# Reading a nanobody interface with a bacterial SCP2 domain-containing protein

The starting design is a nanobody modelled against a largely helical surface of a bacterial SCP2 domain-containing protein.

Target sequence: MSEDTTGTQYLPRPEKITAEYMRDVLDEYYAKKWNANPDTVAAVSSWRNWPLVVRMPDLKQDFTVLIDDGVVQKVSVGLPERPRILTVMLADTMQRIYYDETTSAIESISGRIKIRGNEVERRRLLAAISFLTW

Starting nanobody: EVQLVESGGGLVQAGGSLRLSCAASGFTVSSYPMGWYRQAPGKQRVVVASILAGGLLFYPDSVKGRFTISRDNAKNTVYLQMNSLKPEDTAVYYCAKKNNSRRDKKTHWGQGTQVTVSS

Backbone model:
Amino acid sequence: MSEDTTGTQYLPRPEKITAEYMRDVLDEYYAKKWNANPDTVAAVSSWRNWPLVVRMPDLKQDFTVLIDDGVVQKVSVGLPERPRILTVMLADTMQRIYYDETTSAIESISGRIKIRGNEVERRRLLAAISFLTW
Amino acid sequence: EVQLVESGGGLVQAGGSLRLSCAASGFTVSSYPMGWYRQAPGKQRVVVASILAGGLLFYPDSVKGRFTISRDNAKNTVYLQMNSLKPEDTAVYYCAKKNNSRRDKKTHWGQGTQVTVSS
């Protein structure tokens, strides 16, 4: 619907965030921001068929982002069979990042994005997120 | 005006070391994400070291343990210490400044400095 100065089109912004809207936001975000950012992809290029969990407590919903060779392959609803890295944030936080109103780096430093899991892999994810924040 | 000027490149034998410098002006290096990138002929420019938001250091596996990024705030300079160099490290190396702001997303690049590692 709306474009920013880079020509990126965004999904329409609803008054109420729903799980279905947020899945669409995640699909668009990863396709247009993550996969298009070579630094972000490089930061997690060691990830093979890697399930990244995004948990949104305000929606009581988990999403699984499947990453292979650093590139997001798909976003699905629910948990993977074997969770590895868990990212926790409110749906509002992700919406603000998606509409370029804040950055992932700012939200991570502030504690509004929390990352749990193996230390080495958490640092790789944090770097990937930080590259998206320019 | 943001300016980044790289220096310290050259020809070195495999196993050797080089220290690259990136003298910055027009901004304070400690206030922004900074990085070193390299570009080999016919390939994309790729990150080899970064100081990211919150001071997070990032190195890809291909250089981790061999390369170290650092900065000297008094000299407003960023360094890349490259040890145990290999022929595959041959590339033009660029210093980069990233912005931390939604209102300014531009990456500023230096002119690049050539590193050639002979076998």
């Amino acid at each position: 619907m709306s474009e920013d100065t880079t020509g990126t089109q965004y999904l329409p912004r609803p008054e109420k965030i729903t799980a279905e809207y947020m899945r669409d936001v995640l699909d668009e975000y990863y396709a247009k921001k993550w996969n298009a950012n070579p630094d972000t992809v490089a930061a997690v290029s060691s990830w093979r068929n890697w399930p990244l969990v995004v948990r949104m407590p305000d929606l009581k919903q988990d999403f699984t982002v499947l990453i292979d060779d650093g590139v997001v392959q798909k976003v699905s609803v629910g948990l993977p069979e074997r969770p590895r890295i868990l990212t926790v944030m409110l749906a509002d936080t992700m919406q603000r990042i998606y509409y370029d109103e804040t950055t992932s780096a700012i939200e991570s430093i502030s504690g509004r994005i929390k990352i749990r899991g193996n230390e080495v892999e958490r640092r790789r994810l944090l770097a990937a997120i930080s590259f998206l924040t320019w | 005006e943001v300016q980044l000027v790289e220096s310290g490149g050259g020809l070195v034998q495999a196993g050797g070391s080089l220290r690259l410098s990136c003298a910055a002006s027009g901004f304070t290096v400690s206030s922004y994400p900074m990085g070193w990138y390299r570009q080999a002929p016919g390939k994309q420019r790729v990150v080899v070291a970064s100081i990211l938001a919150g001071g997070l250091l990032f190195y890809p596996d291909s250089v981790k343990g061999r390369f170290t990024i650092s900065r000297d705030n008094a000299k407003n300079t960023v360094y890349l210490q490259m040890n145990s160099l290999k022929p595959e490290d041959t590339a033009v190396y660029y210093c980069a400044k990233k912005n931390n702001s939604r209102r300014d997303k531009k990456t500023h690049w230096g002119q690049g400095t050539q590193v050639t590692v002979s076998s």

Numbering is sequential along each chain. The binder's CDR2 lies against the target helix bearing Ala127 and Phe131, while CDR3 reaches the target's Asp100 loop and Trp134. Binder Tyr37 hydrogen-bonds to target Asp39, and binder Lys98 and Asp61 form salt bridges with target Asp39 and Arg124, respectively.

All structures and outcomes here are computed predictions, and real binding may differ. Each variant adds one mutation to the running best, initially the starting design, and is compared with it.

## L56Y

Binder Leu56, in CDR2, rests against target Leu126 and Ala127. L56Y is predicted to weaken binding greatly. The variant has no reliable pose, perhaps because an aromatic ring fits poorly against the helix.

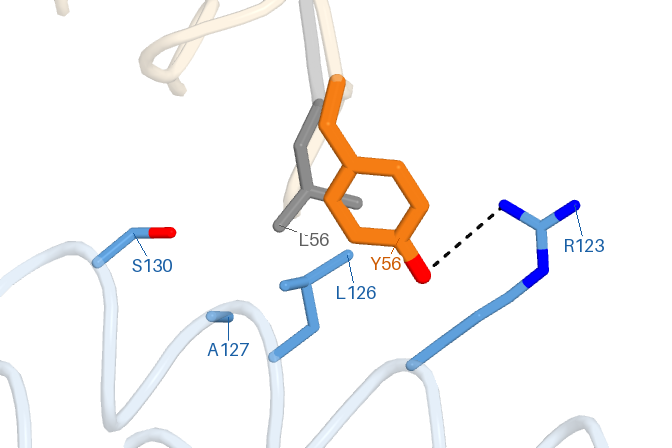
L56Y beside target Arg123, Leu126, Ala127 and Ser130, with the old side chain gray, the new one orange and target residues blue. In every panel, a dashed line is a polar contact in that particular model; the description keeps to bonds found in a majority of the models.

## R102P

In CDR3, binder Arg102 contacts target Asp100, Glu101 and Thr102 and hydrogen-bonds to the Asp100 backbone. The call for R102P is that predicted binding is up, and this becomes the running best. Proline gives up the hydrogen bond and lies against target Asp100, Thr102 and Thr103, while binder Pro33 gains contact with target Trp134. Proline restricts the backbone, which may hold CDR3 in a suitable shape.

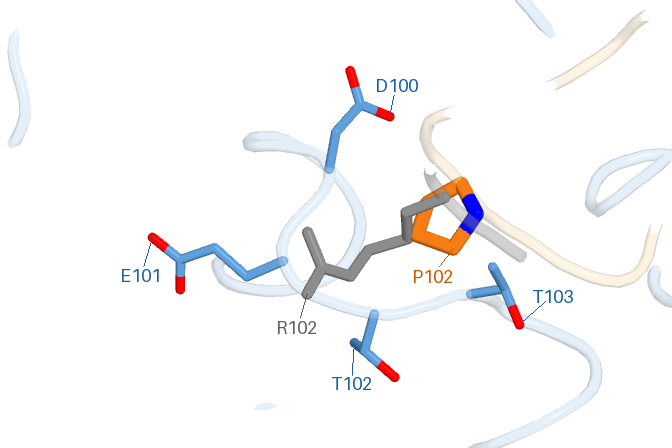
R102P beside target Asp100, Glu101, Thr102 and Thr103.

## N99S

Binder Asn99, in CDR3, grazes target Thr133 and Trp134. With N99S, the binder is expected to bind much as before, so asparagine stays. Serine settles against Trp134, but exchanging these small polar residues apparently matters little.

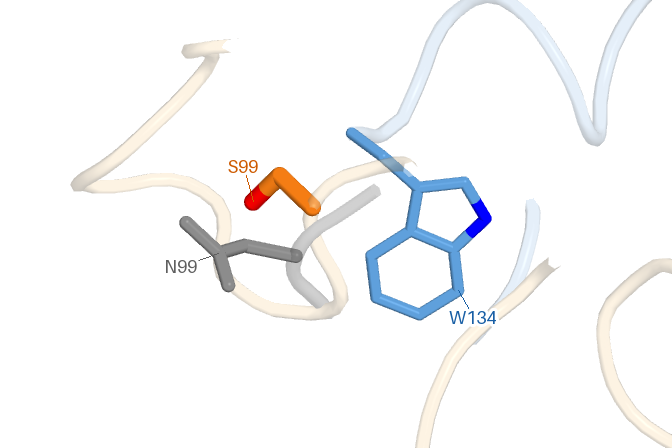
N99S beside target Trp134.

## S101I

Binder Ser101, in CDR3, makes only glancing contact with target Thr103 and Thr133. S101I leaves predicted binding about as it is and is not kept. Isoleucine merely brushes Thr103. Binder Pro102 gains contact with target Glu101, and binder Arg103 gains hydrogen bonds to target Tyr99 and Asp100, yet these additions bring no clear benefit.

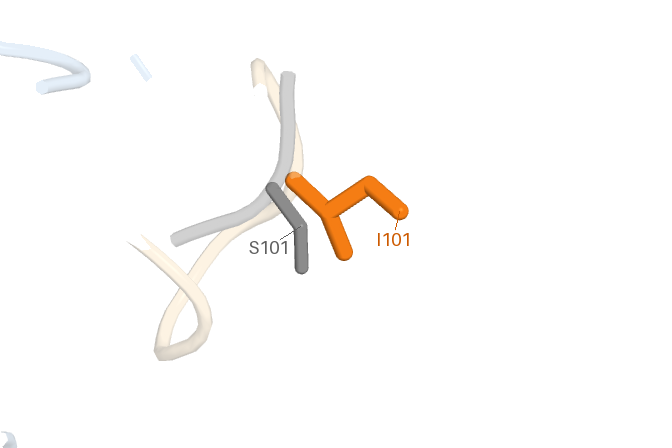
S101I, with no target residue near enough to draw.

## K98G

In the running best, binder Lys98 of CDR3 lies against target Trp134. For K98G, computed binding is up, and the mutation is carried forward. Glycine hardly reaches Trp134, which gains contact with binder Thr107 and loses it with binder Lys105. Removing a long side chain may give the bulky indole room to settle.

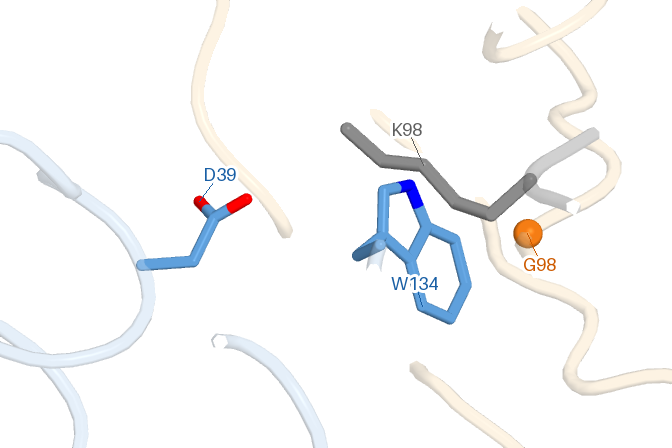
K98G beside target Asp39 and Trp134.

## P33W

Binder Pro33, in CDR1, touches target Trp134. With P33W, the binder is expected to bind far less avidly, so proline stays. No dependable pose emerges, and a plausible reason is that a second indole crowds the space Trp134 occupies.

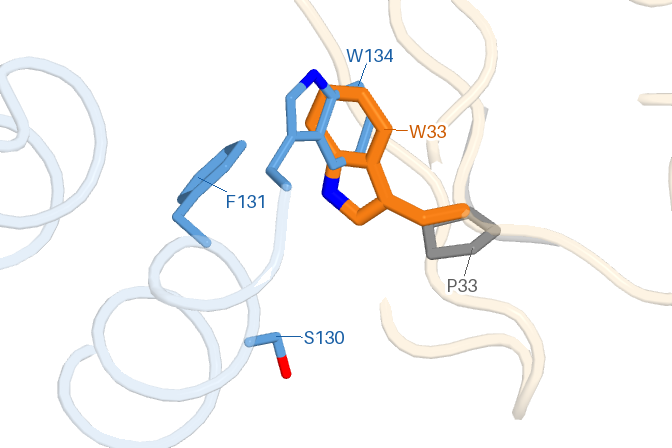
P33W laid onto the earlier pose, beside target Ser130, Phe131 and Trp134.

## L52M

Binder Leu52, in CDR2, contacts target Ala127, Ser130, Phe131 and Trp134. L52M is predicted to weaken binding sharply and is set aside. Methionine keeps the helix contacts, but both it and binder Thr107 lose touch with Trp134. A flexible, unbranched chain may support the indole less well than leucine does.

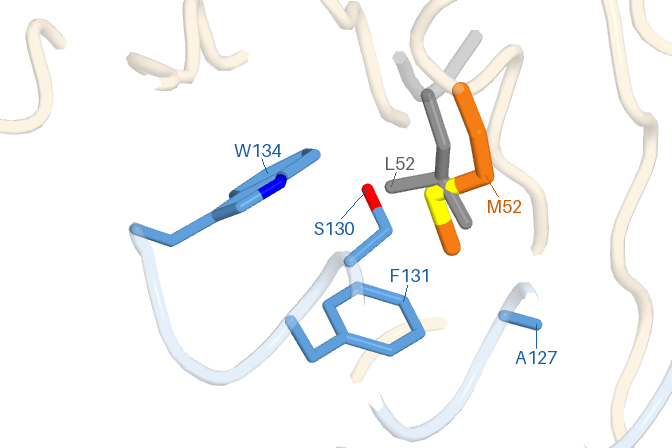
L52M beside target Ala127, Ser130, Phe131 and Trp134.

## G98A

Binder Gly98, in CDR3, only skims target Trp134. The call for G98A is that predicted binding is far down, and glycine stays. The variant cannot be placed with confidence. Since the larger lysine allowed a pose, size alone is an incomplete explanation, and glycine's backbone freedom may also matter.

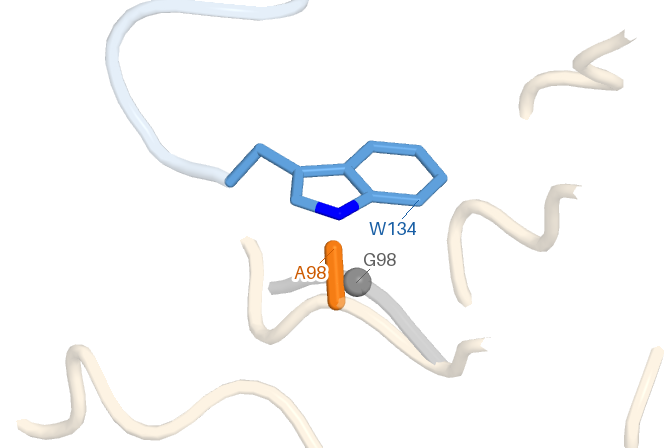
G98A laid onto the earlier pose, beside target Trp134.

## K105F

Binder Lys105, in CDR3, now forms a salt bridge with target Asp100 while lying near the like-charged target Lys33. With K105F, the binder is expected to bind much less avidly, so lysine stays. The pose becomes uncertain, suggesting that the salt bridge is worth more than any relief from repulsion.

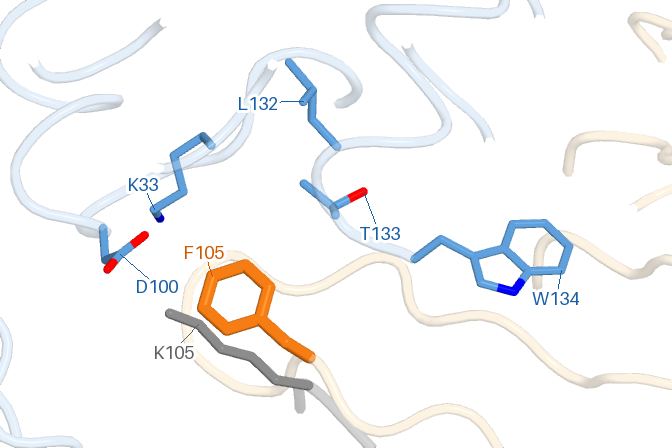
K105F laid onto the earlier pose, beside target Lys33, Asp100, Leu132, Thr133 and Trp134.

## L56K

Binder Leu56 still rests on target Leu126 and Ala127. L56K greatly weakens modelled binding and is not kept. No trustworthy pose results, possibly because a charged group would have to shed water against a nonpolar patch.

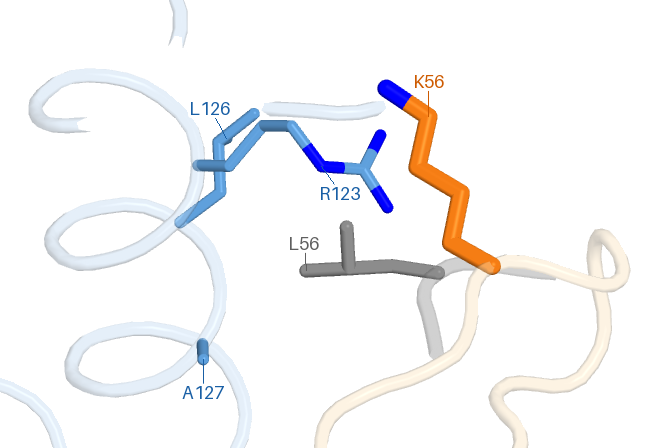
L56K laid onto the earlier pose, beside target Arg123, Leu126 and Ala127.

## L52H

Binder Leu52 sits among target Ala127, Ser130, Phe131 and Trp134. For L52H, predicted binding is up, giving a new running best. Histidine keeps these contacts and adds a hydrogen bond to Ser130. Binder Leu56 also reaches target Arg123, although binder Thr107 leaves Trp134. The compact imidazole probably suits a site that offers a hydroxyl among nonpolar neighbours.

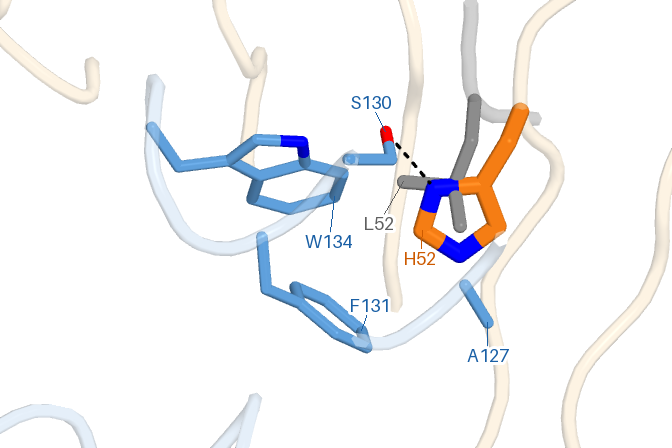
L52H beside target Ala127, Ser130, Phe131 and Trp134.

## S50D

Binder Ser50, in CDR2, abuts target Phe131. With S50D, the binder is expected to bind far less avidly, so serine stays. The variant lacks a reliable pose, probably because burying a carboxylate against a phenyl ring is costly.

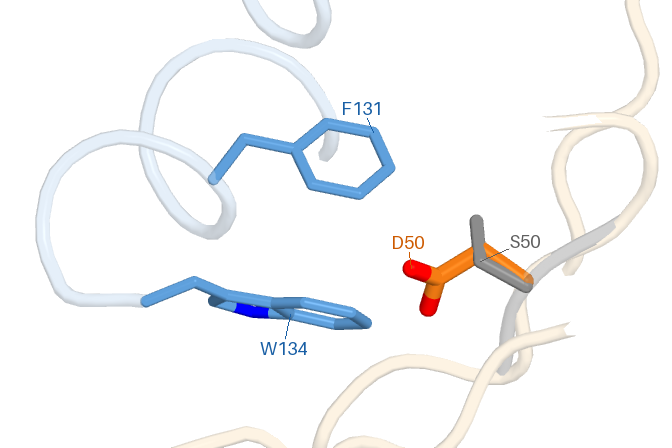
S50D laid onto the earlier pose, beside target Phe131 and Trp134.

## F58I

Binder Phe58, in CDR2, spans target Ala43, Ala127 and Phe131. F58I is predicted to weaken binding severely and is set aside. Isoleucine reaches only Ala127, and binder Leu56 loses target Leu126. Binder Lys64 is no longer near the like-charged target Arg124, but this evidently does not compensate. The broad aromatic ring seems needed to bridge the two helices.

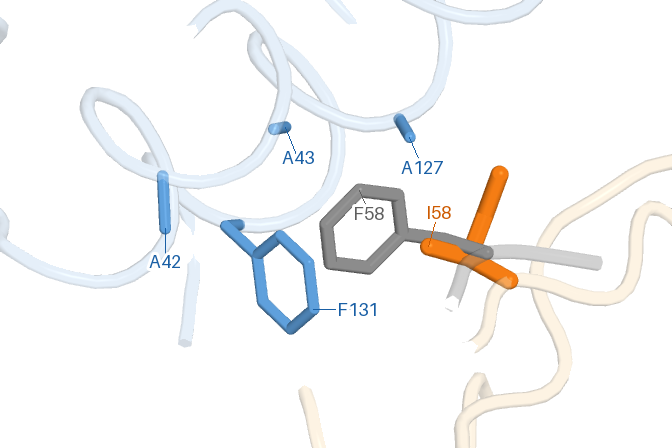
F58I beside target Ala42, Ala43, Ala127 and Phe131.

## G35L

Binder Gly35, in CDR1, lies just within reach of target Trp134. The call for G35L is that computed binding is far down, and glycine stays. No convincing pose is found, and leucine may be taking space that the target's aromatic rings need.

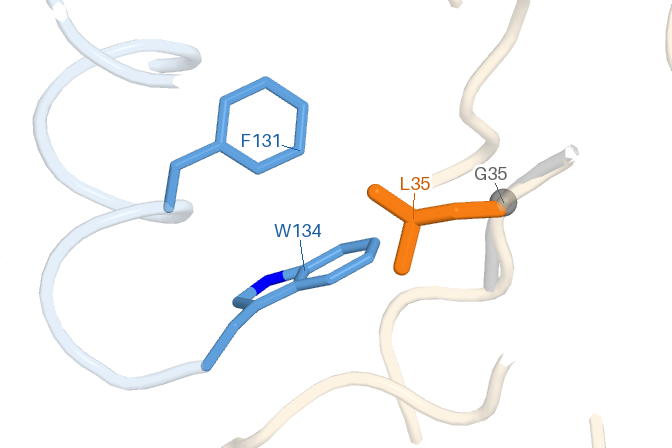
G35L laid onto the earlier pose, beside target Phe131 and Trp134.

## L56Q

Binder Leu56 now touches target Arg123, Leu126 and Ala127. With L56Q, the binder is expected to bind much less avidly, so leucine stays. The pose is again uncertain. Taken with tyrosine and lysine, glutamine suggests that this patch prefers a moderately sized, wholly nonpolar partner.

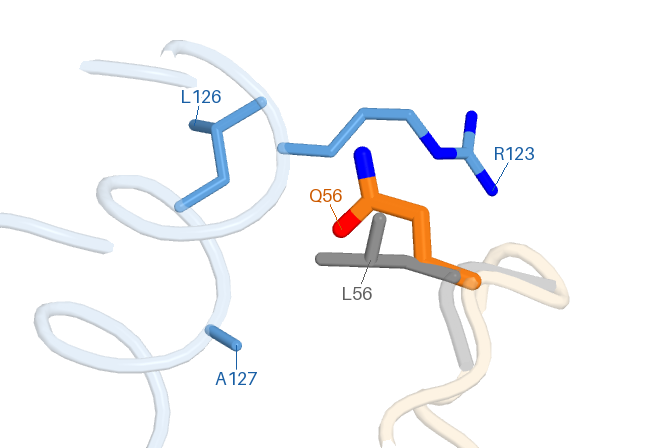
L56Q laid onto the earlier pose, beside target Arg123, Leu126 and Ala127.

## K105Y

Binder Lys105 still pairs with target Asp100, close to target Lys33. K105Y sharply weakens predicted binding and is not kept. The variant has no dependable placement. Like phenylalanine, tyrosine replaces a flexible cation with a neutral ring, so lost charge pairing or added bulk could be responsible.

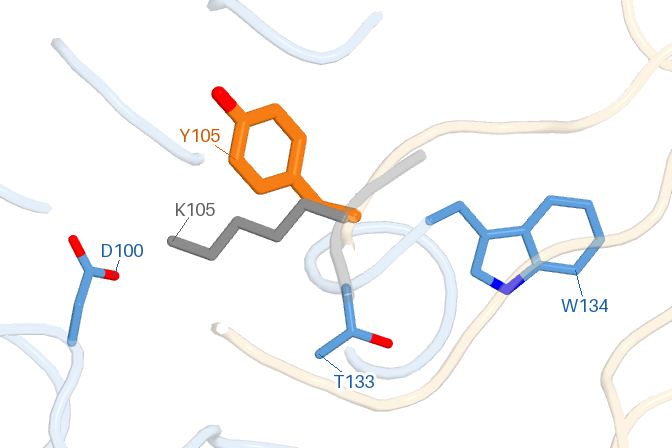
K105Y laid onto the earlier pose, beside target Asp100, Thr133 and Trp134.

## H52W

Binder His52 contacts target Ala127, Ser130, Phe131 and Trp134, with a hydrogen bond to Ser130. For H52W, predicted binding is far down, and histidine stays. Tryptophan still touches Ser130, Phe131 and Trp134, but the hydrogen bond is gone, and neither it nor binder Leu56 reaches Ala127. The larger ring may wedge CDR2 away from the helix.

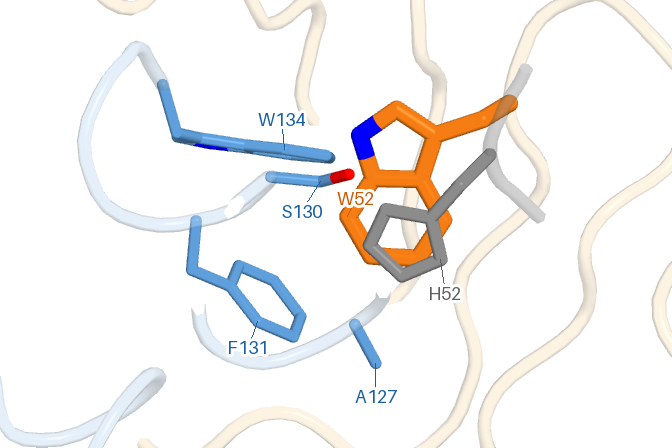
H52W beside target Ala127, Ser130, Phe131 and Trp134.

## L52H, K98G and R102P together

The best design overall carries L52H, K98G and R102P. It is predicted to bind far better than the starting design, and its interface is modelled with confidence.

Final nanobody: EVQLVESGGGLVQAGGSLRLSCAASGFTVSSYPMGWYRQAPGKQRVVVASIHAGGLLFYPDSVKGRFTISRDNAKNTVYLQMNSLKPEDTAVYYCAKGNNSPRDKKTHWGQGTQVTVSS

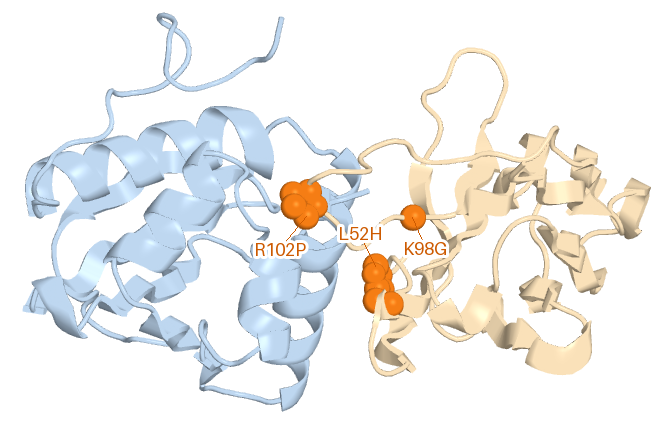
The final complex, with the target pale blue, the binder pale orange and the side chains changed by L52H, K98G and R102P as orange spheres.

## What this target wants from a binder

The predictions favor a close fit between CDR2 and the target helix from Arg123 to Phe131. On the binder, that means nonpolar leucine at 56, aromatic phenylalanine at 58, small neutral serine at 50, and histidine at 52 to combine packing with a hydrogen bond to target Ser130.

Around target Trp134, they favor compact binder residues: Pro33, Gly35 and Gly98. Binder Pro102 suits the target's Thr102 and Thr103, while binder Lys105 and Tyr37 supply polar links to target Asp100 and Asp39, respectively. Binder positions 99 and 101 appear tolerant, on the evidence of one mutation each.

The binder changes predicted to be worth avoiding are bulk at 33 or 35, even a methyl group at 98, negative charge at 50, methionine or tryptophan at 52, polar or charged groups at 56, loss of the ring at 58, and an aromatic residue in place of lysine at 105.